# Mutating a minibinder against a Tir chaperone family protein

The starting design was a helical minibinder of 64 residues, modelled against a Tir chaperone family protein from Desulfovibrionaceae. All structures and binding effects described here were computed, and none is an experimental result.

Target sequence: MVSLDDKVRALAVTAGWKPPRPEKDGSYRFRLEDGLDLKIFSPDGRWCFLLAELLSLPEAGHDRDSLLRNVAGQQAGICRERASVVALEHQEDPAARDRDRLILQSRMPVDVPQQRFDDAVRDFLNDLAWWKKSLGGSPREELSSMFSLSGTFFGGVY

Starting binder: STLSGVELLQKEFGLTKKEAKEFLDFIGFSDDKQHEYLKDMDEDILRYFKDYIEIFMYYLKDHQ

Modelled complex:
């Protein structure tokens, strides 16, 4: 049985990423170019999660309403085609609710074959890039250039 | 017989009828779309609808 550590280390080799050290809680974090952070973790040992921040919510008002409506509607239209989902990340401390944010999340069983694990991570990062462009959070050229520079693993076209 | 999208949301997520209708309108689903997108839901897809509903409930709290 291949551990999550073995899968993440093999992924890093394939993607040309620096091998990550696990965090104190056993999670793995990849700090990609253009400020993208990918988190990989398995809190129950059965499911492996991929997680990335999309954006902090704007203040209550029209812009927040439009964002929430837009994200929910777009996601509902594409959910059968993607493994990833946009979710609301609540702060554990109620006093920190003004720091609520949208995240991108995906999951798979821990024991999938390595190729399926690598494919899931690639697909997740492509979904992340798509959302960042759609939401206007980063320049499209910068995100496209980042994935083009990594080329051999995350290059290209659906 | 197949459940409508409203009935499915009430059964699976405990929404009132009013809440289920408002949620489907929030995500832009017509009645015909509801059936198309909700049929043959497996556990993973139903789990993602929980996230959509949480976004909707967050939006509703802004308007209280």
């Amino acid at each position: 049985m291949v551990s999550l550590d073995d899968k993440v280390r093999a992924l890093a080799v394939t993607a040309g990423w620096k091998p990550p050290r696990p965090e104190k809680d056993g999670s793995y974090r990849f700090r990609l170019e253009d400020g993208l952070d990918l988190k990989i973790f398995s809190p129950d040992g059965r499911w492996c999660f991929l997680l990335a921040e999309l954006l902090s919510l704007p203040e209550a008002g029209h812009d927040r309403d439009s964002l929430l409506r837009n994200v929910a509607g777009q996601q509902a239209g594409i959910c059968r085609e993607r493994a990833s989902v946009v979710a609301l990340e609540h702060q554990e401390d109620p006093a920190a609710r003004d720091r609520d944010r949208l995240i991108l999340q995906s999951r798979m069983p821990v024991d999938v074959p390595q190729q399926r694990f690598d494919d899931a991570v690639r697909d997740f990062l492509n979904d992340l890039a798509w959302w960042k462009k759609s939401l206007g959070g980063s320049p499209r050229e910068e995100l496209s250039s980042m994935f083009s520079l990594s080329g051999t693993f995350f290059g290209g076209v659906y | 017989s197949t459940l409508s999208g409203v009935e499915l949301l009430q059964k699976e997520f405990g929404l009132t009828k009013k809440e289920a209708k408002e949620f489907l309108d929030f995500i832009g689903f017509s009645d015909d779309k509801q059936h198309e997108y909700l049929k043959d839901m497996d556990e993973d897809i139903l789990r993602y609808f929980k996230d959509y509903i949480e976004i909707f409930m967050y939006y509703l709290k802004d308007h209280q």

The binder's fourth helix lay across both helical and strand residues of the target. Binder Y48, D51, Y52 and I55 covered a mostly nonpolar surface formed by target L68, Q75, A76, V85 and A87. At one end of this helix, D44 formed a salt bridge with target R107. Toward the other, Y58, Y59, D62 and H63 met the area around target R64, D65 and R69.

From the binder's second helix and the following loop, F26, I27 and F29 rested along the target helix bearing A72 and A76. The backbone of Y37, in the binder's third helix, hydrogen-bonded to target R80.

## Trial 1: I27Y, E54N and D62H

Together, I27Y, E54N and D62H were disfavored by the calculation, so the starting design remained the current lead. Binder I27 had contacted target A72 and A76, E54 had grazed target L88, and D62 had paired with target R64. The variant could not be placed reliably, leaving its contacts unknown. Crowding by tyrosine or loss of the salt bridge may have contributed.

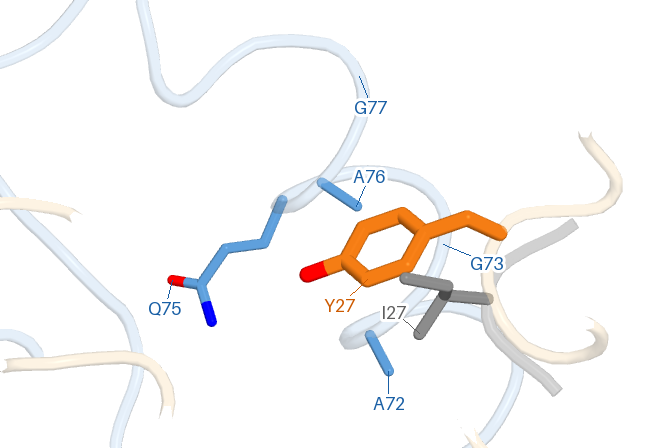
I27Y, with the variant laid onto the earlier pose, showing the old side chain in gray, the new in orange and target residues including A72 and A76 in blue. The close-ups each come from a single predicted structure, whose polar contacts are dashed; only those that persist from model to model count as bonds in the text.

## Trial 2: Y48K

Y48K was predicted to strengthen binding greatly and was carried forward. In the fourth helix, tyrosine had leaned on target V85 and hydrogen-bonded to the backbone of target A83. Lysine lay against both and reached the backbone of target C79 and R82. Its flexible chain and charged tip probably suited the backbone oxygens where the target helix gives way to a loop. Binder Y37 and Y52 also gained contact with target C79, and Y37 bonded to the backbone of target G77.

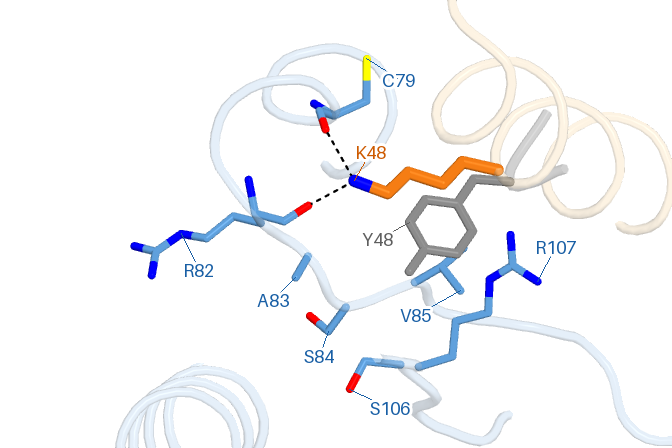
Y48K beside target C79, R82, A83 and V85.

## Trial 3: D40E

D40E left predicted binding about the same and was not kept. This loop aspartate had only brushed target R80, whereas glutamate hydrogen-bonded to it through the binder's backbone. The longer side chain added no salt bridge.

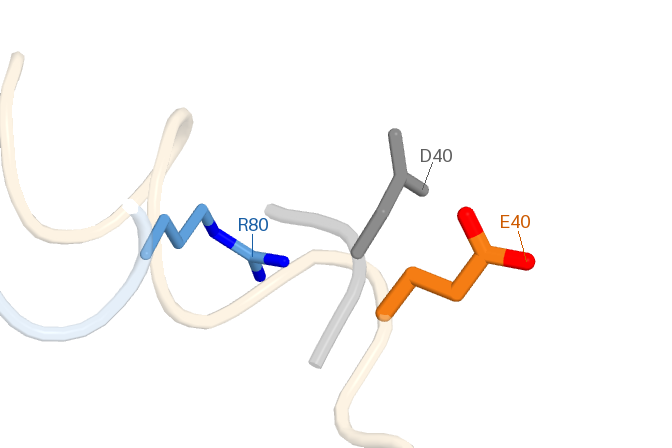
D40E beside target R80.

## Trial 4: F26Y, F29E and Y52Q

The calculation disfavored the combination of F26Y, F29E and Y52Q. Binder Y26 retained contact with target L68, R69 and A72 and added a hydrogen bond to the L68 backbone. However, E29 scarcely reached target A76, and Q52 kept target Q75 while losing A76, C79 and V85. Reduced nonpolar coverage plausibly outweighed the gains, which included salt bridges from binder E43 and D44 to target R107, but no single mutation could be blamed.

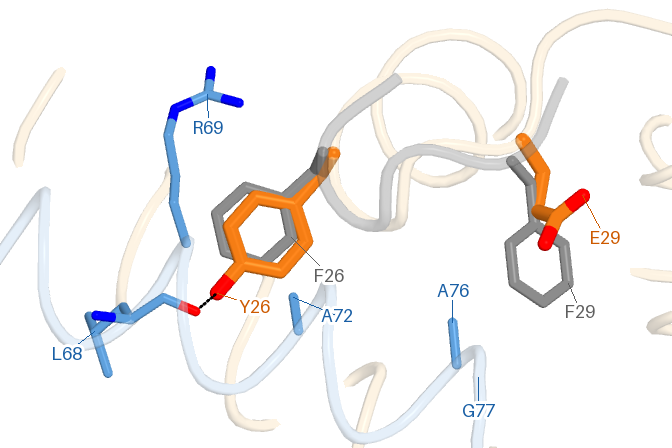
F26Y and F29E beside target L68, R69, A72 and A76.

## Trial 5: I27V

I27V was predicted to weaken binding. Valine touched target A72 and A76 just as isoleucine had, and binder Y52 even gained a hydrogen bond to the backbone of target Q75, so the contacts did not explain the result. With one carbon fewer, valine may have filled the space over the small alanines less snugly.

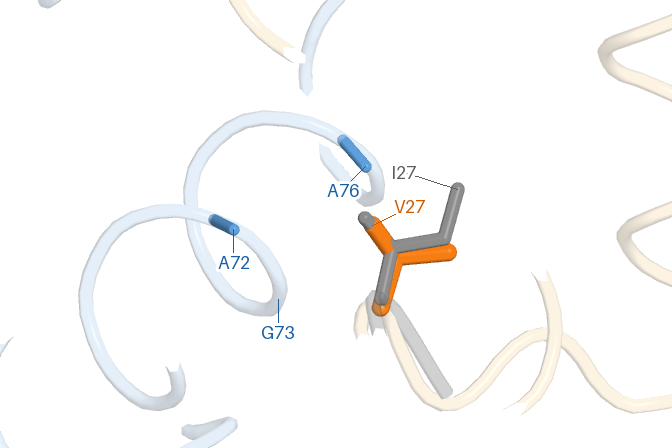
I27V beside target A72, G73 and A76.

## Trial 6: F29K

F29K was strongly disfavored by the calculation. The loop phenylalanine had covered target A76, but lysine found no lasting contact and the binder shifted. Binder F26, I27 and Y37 lost their links to target L68, A72 and G77, respectively, and new contacts with target H90 and A87 did not compensate. The ring probably helped seat this whole side of the binder.

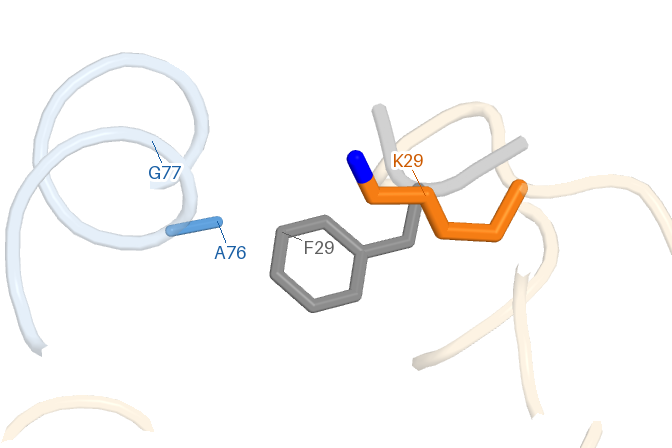
F29K beside target A76 and G77.

## Trial 7: H35K, R47W and D51H

Together, H35K, R47W and D51H were favored by the calculation, and all three entered the current lead. Binder R47 had held a positive charge next to target R107. Tryptophan instead spread over target F49, V85, Q105, S106 and R107, while binder D44 regained its salt bridge to R107. Binder H51 touched target V85 and A87 as aspartate had, and position 35 had no stable target contact in either form.

Relieving repulsion, covering more of the strands and removing an acid from a nonpolar patch were all possible benefits, which this trial could not separate.

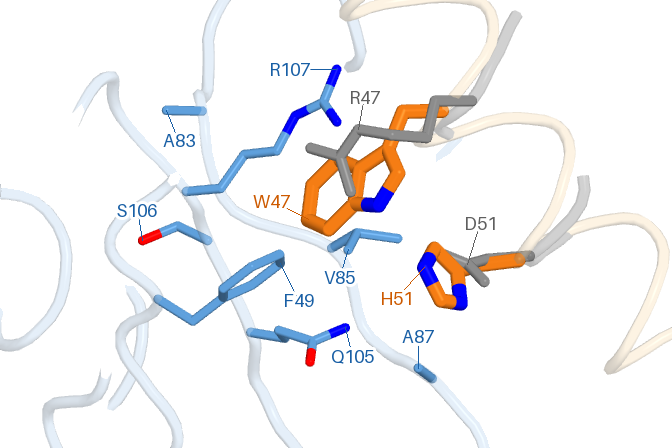
R47W and D51H beside target F49, V85, A87 and R107.

## Trial 8: H63M

The calculation was indifferent to H63M, which was set aside. Histidine's hydrogen bond to target D65 gave way to a glancing contact, while binder Y59 gained contact with target L68. This bond at the end of the fourth helix appeared dispensable.

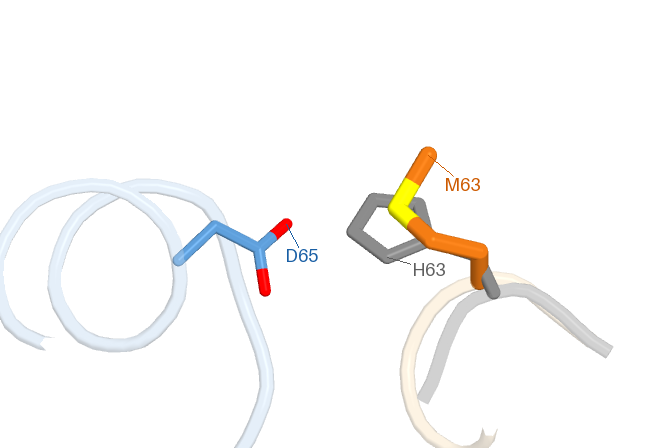
H63M beside target D65.

## Trial 9: Y59F

Y59F made little difference to predicted binding, and tyrosine stayed. Removing the hydroxyl cost a hydrogen bond to target R69, while the ring remained against target D65 and also met L68. Water competes for exposed hydrogen bonds, which may explain why this one mattered little.

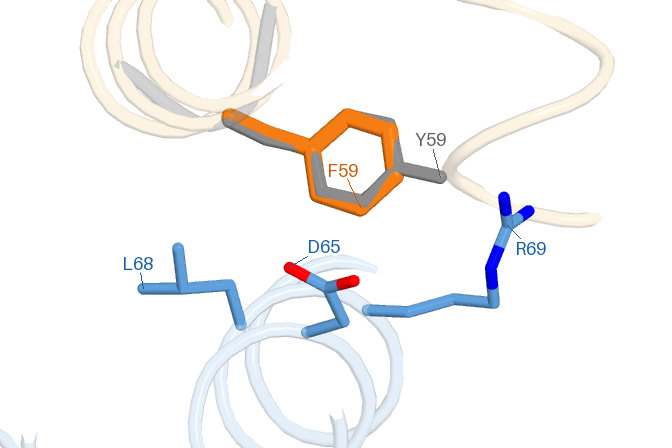
Y59F beside target D65, L68 and R69.

## Trial 10: Y37I

Y37I was predicted to strengthen binding and joined the current lead. In the third helix, isoleucine preserved the contacts with target C79 and R80, including the backbone hydrogen bond to R80. Tyrosine's bond to the backbone of target G77 disappeared, but binder K33 took over that role. A backbone bond to target R80 also passed from binder K39 to D40, and binder F49 lost contact with target C79. The smaller side chain may have let this segment settle more comfortably.

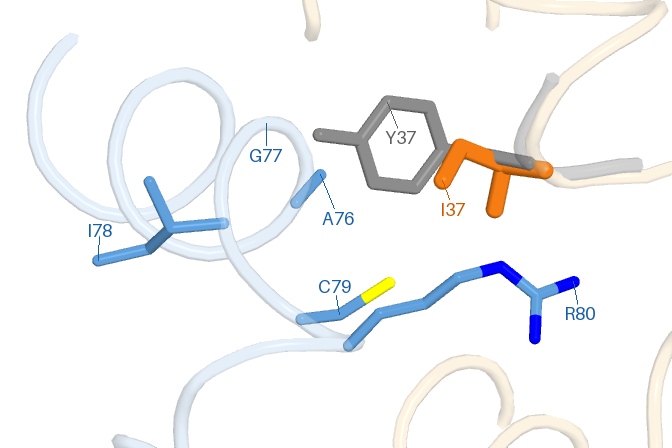
Y37I beside target G77, C79 and R80.

## Trial 11: I37L

I37L was disfavored by the calculation. Leucine made the same contacts with target C79 and R80 as isoleucine, although binder K33 let go of target G77. The two side chains differ only in where they branch, so local shape may have mattered, but their own contacts offered no explanation.

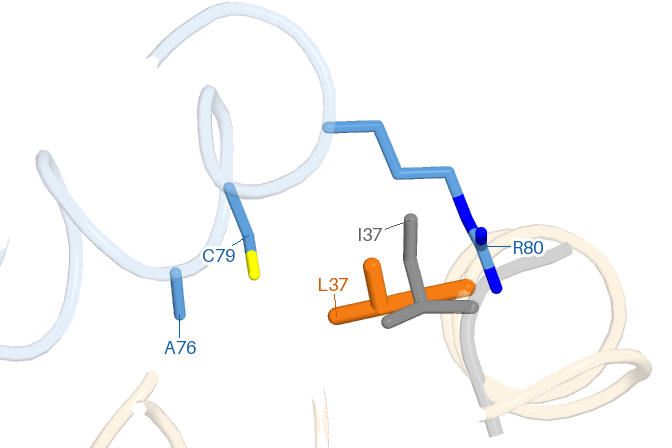
I37L beside target A76, C79 and R80.

## Trial 12: Y58G

Predicted binding was essentially unchanged by Y58G, which was not adopted. Tyrosine had nestled among target L57, R64, L68, L88 and D100, hydrogen-bonding to R64 and D100, whereas glycine only skimmed L88. The contacts did not explain why so large a loss was tolerated. A residue that looks well connected need not contribute much.

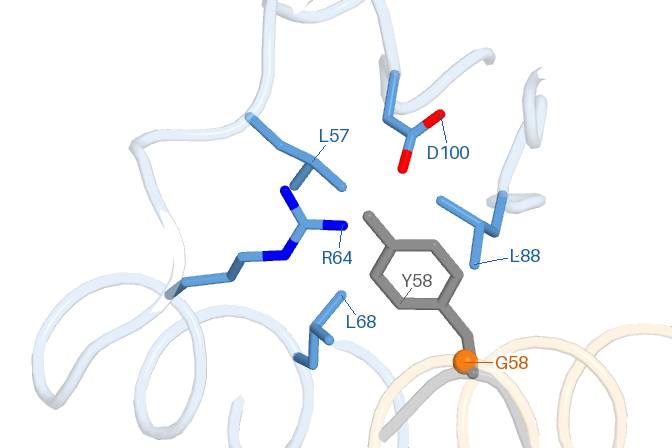
Y58G beside target L57, R64, L68, L88 and D100.

## Trial 13: Y59F

Y59F, now made in the lead carrying I37, was again neutral in the calculation and was left out. Phenylalanine kept target D65 and lost the hydrogen bond to target R69, this time without gaining L68. That supported the inference that the hydroxyl added little.

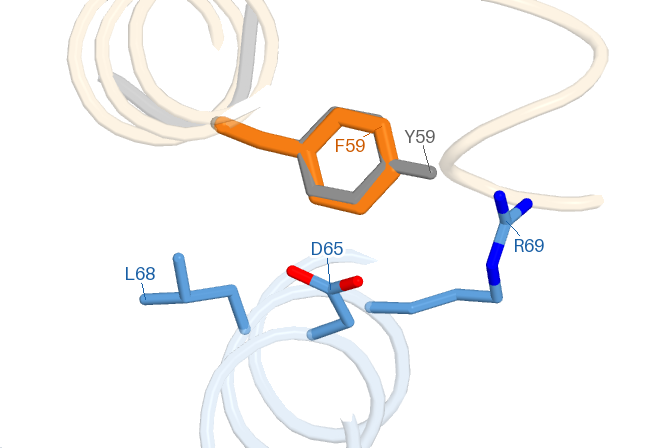
Y59F with target D65, L68 and R69.

## Trial 14: H51L

H51L was neither favored nor disfavored by the calculation, so histidine remained. Both side chains rested on target V85 and A87, suggesting that this strand patch had no particular need for histidine's ring. Elsewhere, binder E43 gained a salt bridge to target R46, and binder I45 lost contact with target R80.

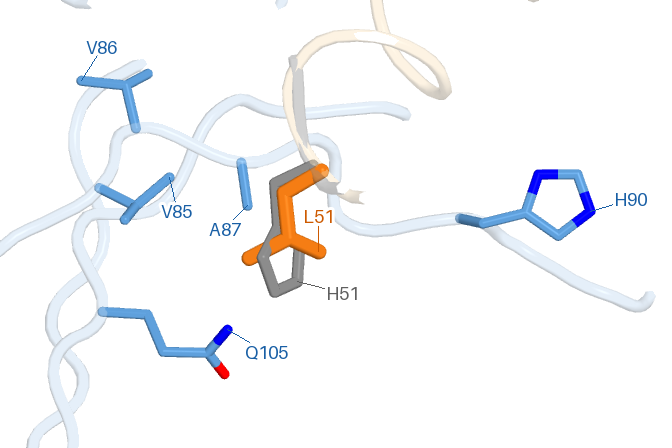
H51L beside target V85 and A87.

## Trial 15: E54M

With E54M, predicted binding held steady and the current lead stood. Glutamate and methionine each made only marginal contact with target L88, so the added nonpolar surface apparently found little to cover.

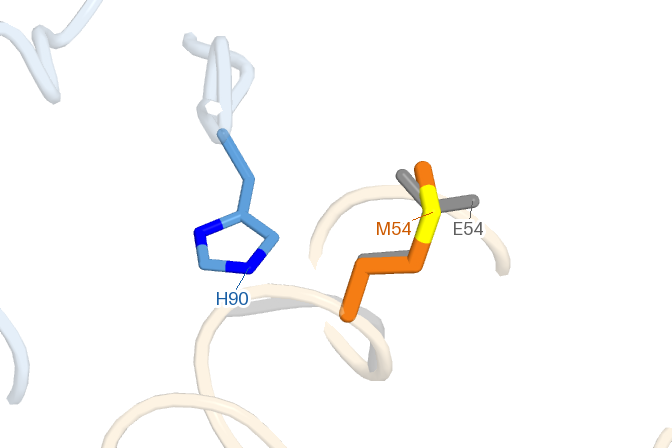
E54M beside target H90.

## Trial 16: E43Q

E43Q had no clear effect on predicted binding and was dropped. Glutamate had lightly touched the target's W47 and R107, and glutamine brushed only R107. The negative charge seemed unimportant at this edge of the interface.

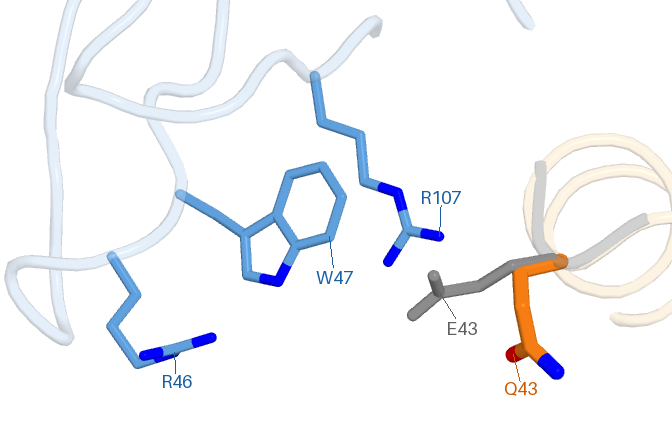
E43Q beside target R46, W47 and R107.

## Trial 17: W47M

The binder mutation W47M came out about even in the calculation, and tryptophan was retained. Methionine gave up the broad coverage of the target strands, keeping only faint contact with target V85 and R107. If position 47 contributed to the gain in trial 7, removing arginine's charge was therefore a likelier cause than adding a large ring.

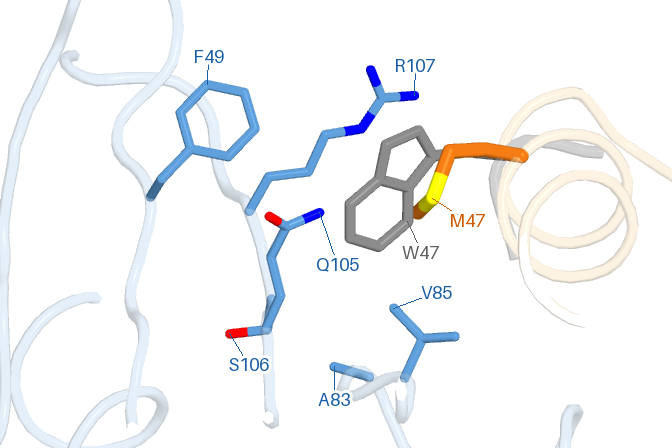
W47M beside target F49, V85, Q105, S106 and R107.

## Trial 18: I37H

I37H was predicted to bind about as well as the current lead, which kept isoleucine. Histidine maintained contact with target C79 and the backbone bond to target R80. It also bonded to the backbone of target G77, while binder K33 lost its hold there.

Losing the K33 bond thus could not alone explain leucine's result, though histidine may have compensated by reaching target G77 itself. Nor was a bond to G77 the whole story, since the less favored tyrosine had one too.

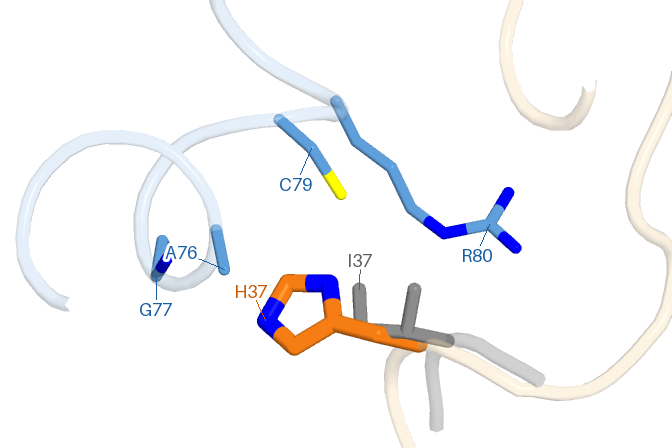
I37H beside target G77, C79 and R80.

## The resulting design: H35K, Y37I, R47W, Y48K and D51H

The best design was the one from trial 10, which also carried the mutations from trials 2 and 7. The calculation favored it by a wide margin over the start, and its interface was predicted with confidence.

Final binder: STLSGVELLQKEFGLTKKEAKEFLDFIGFSDDKQKEILKDMDEDILWKFKHYIEIFMYYLKDHQ

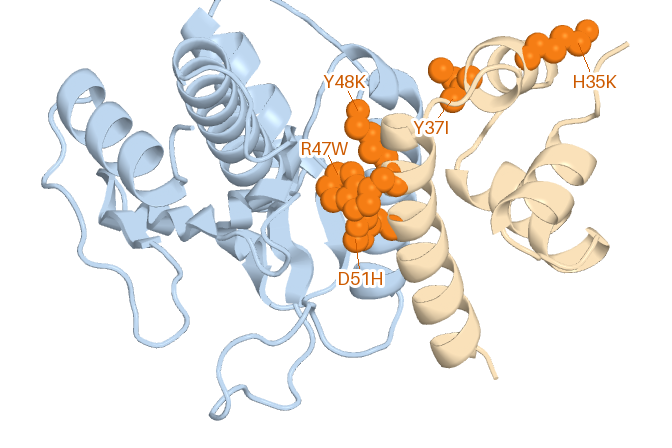
The final complex, with the target in pale blue, the binder in pale orange and side chains that differ from the start as orange spheres.

## What the predictions favored against this target

The clearest preference was for lysine at binder position 48, within reach of the backbone of target C79 and R82. Nearby, at binder position 37, isoleucine was favored over tyrosine and leucine, and histidine did about as well as isoleucine. Over target A72 and A76, the predictions favored substantial nonpolar side chains, namely binder I27 and F29. Binder F26 and Y52 extended that surface, although neither was tested alone.

Against the target strands, the favored designs carried tryptophan or methionine at binder position 47 and histidine or leucine at 51, and the best paired binder D44 with target R107. Binder positions 40, 43, 54, 58, 59 and 63 each tolerated the single substitution tried.

The predictions argued most strongly against lysine at binder position 29, and also against shortening I27 to valine. More tentatively, because these changes came in groups, they argued against tyrosine at 27, small polar replacements for Y52, giving up the D62 salt bridge, an acid over target V85 and A87, and a positive charge facing target R107.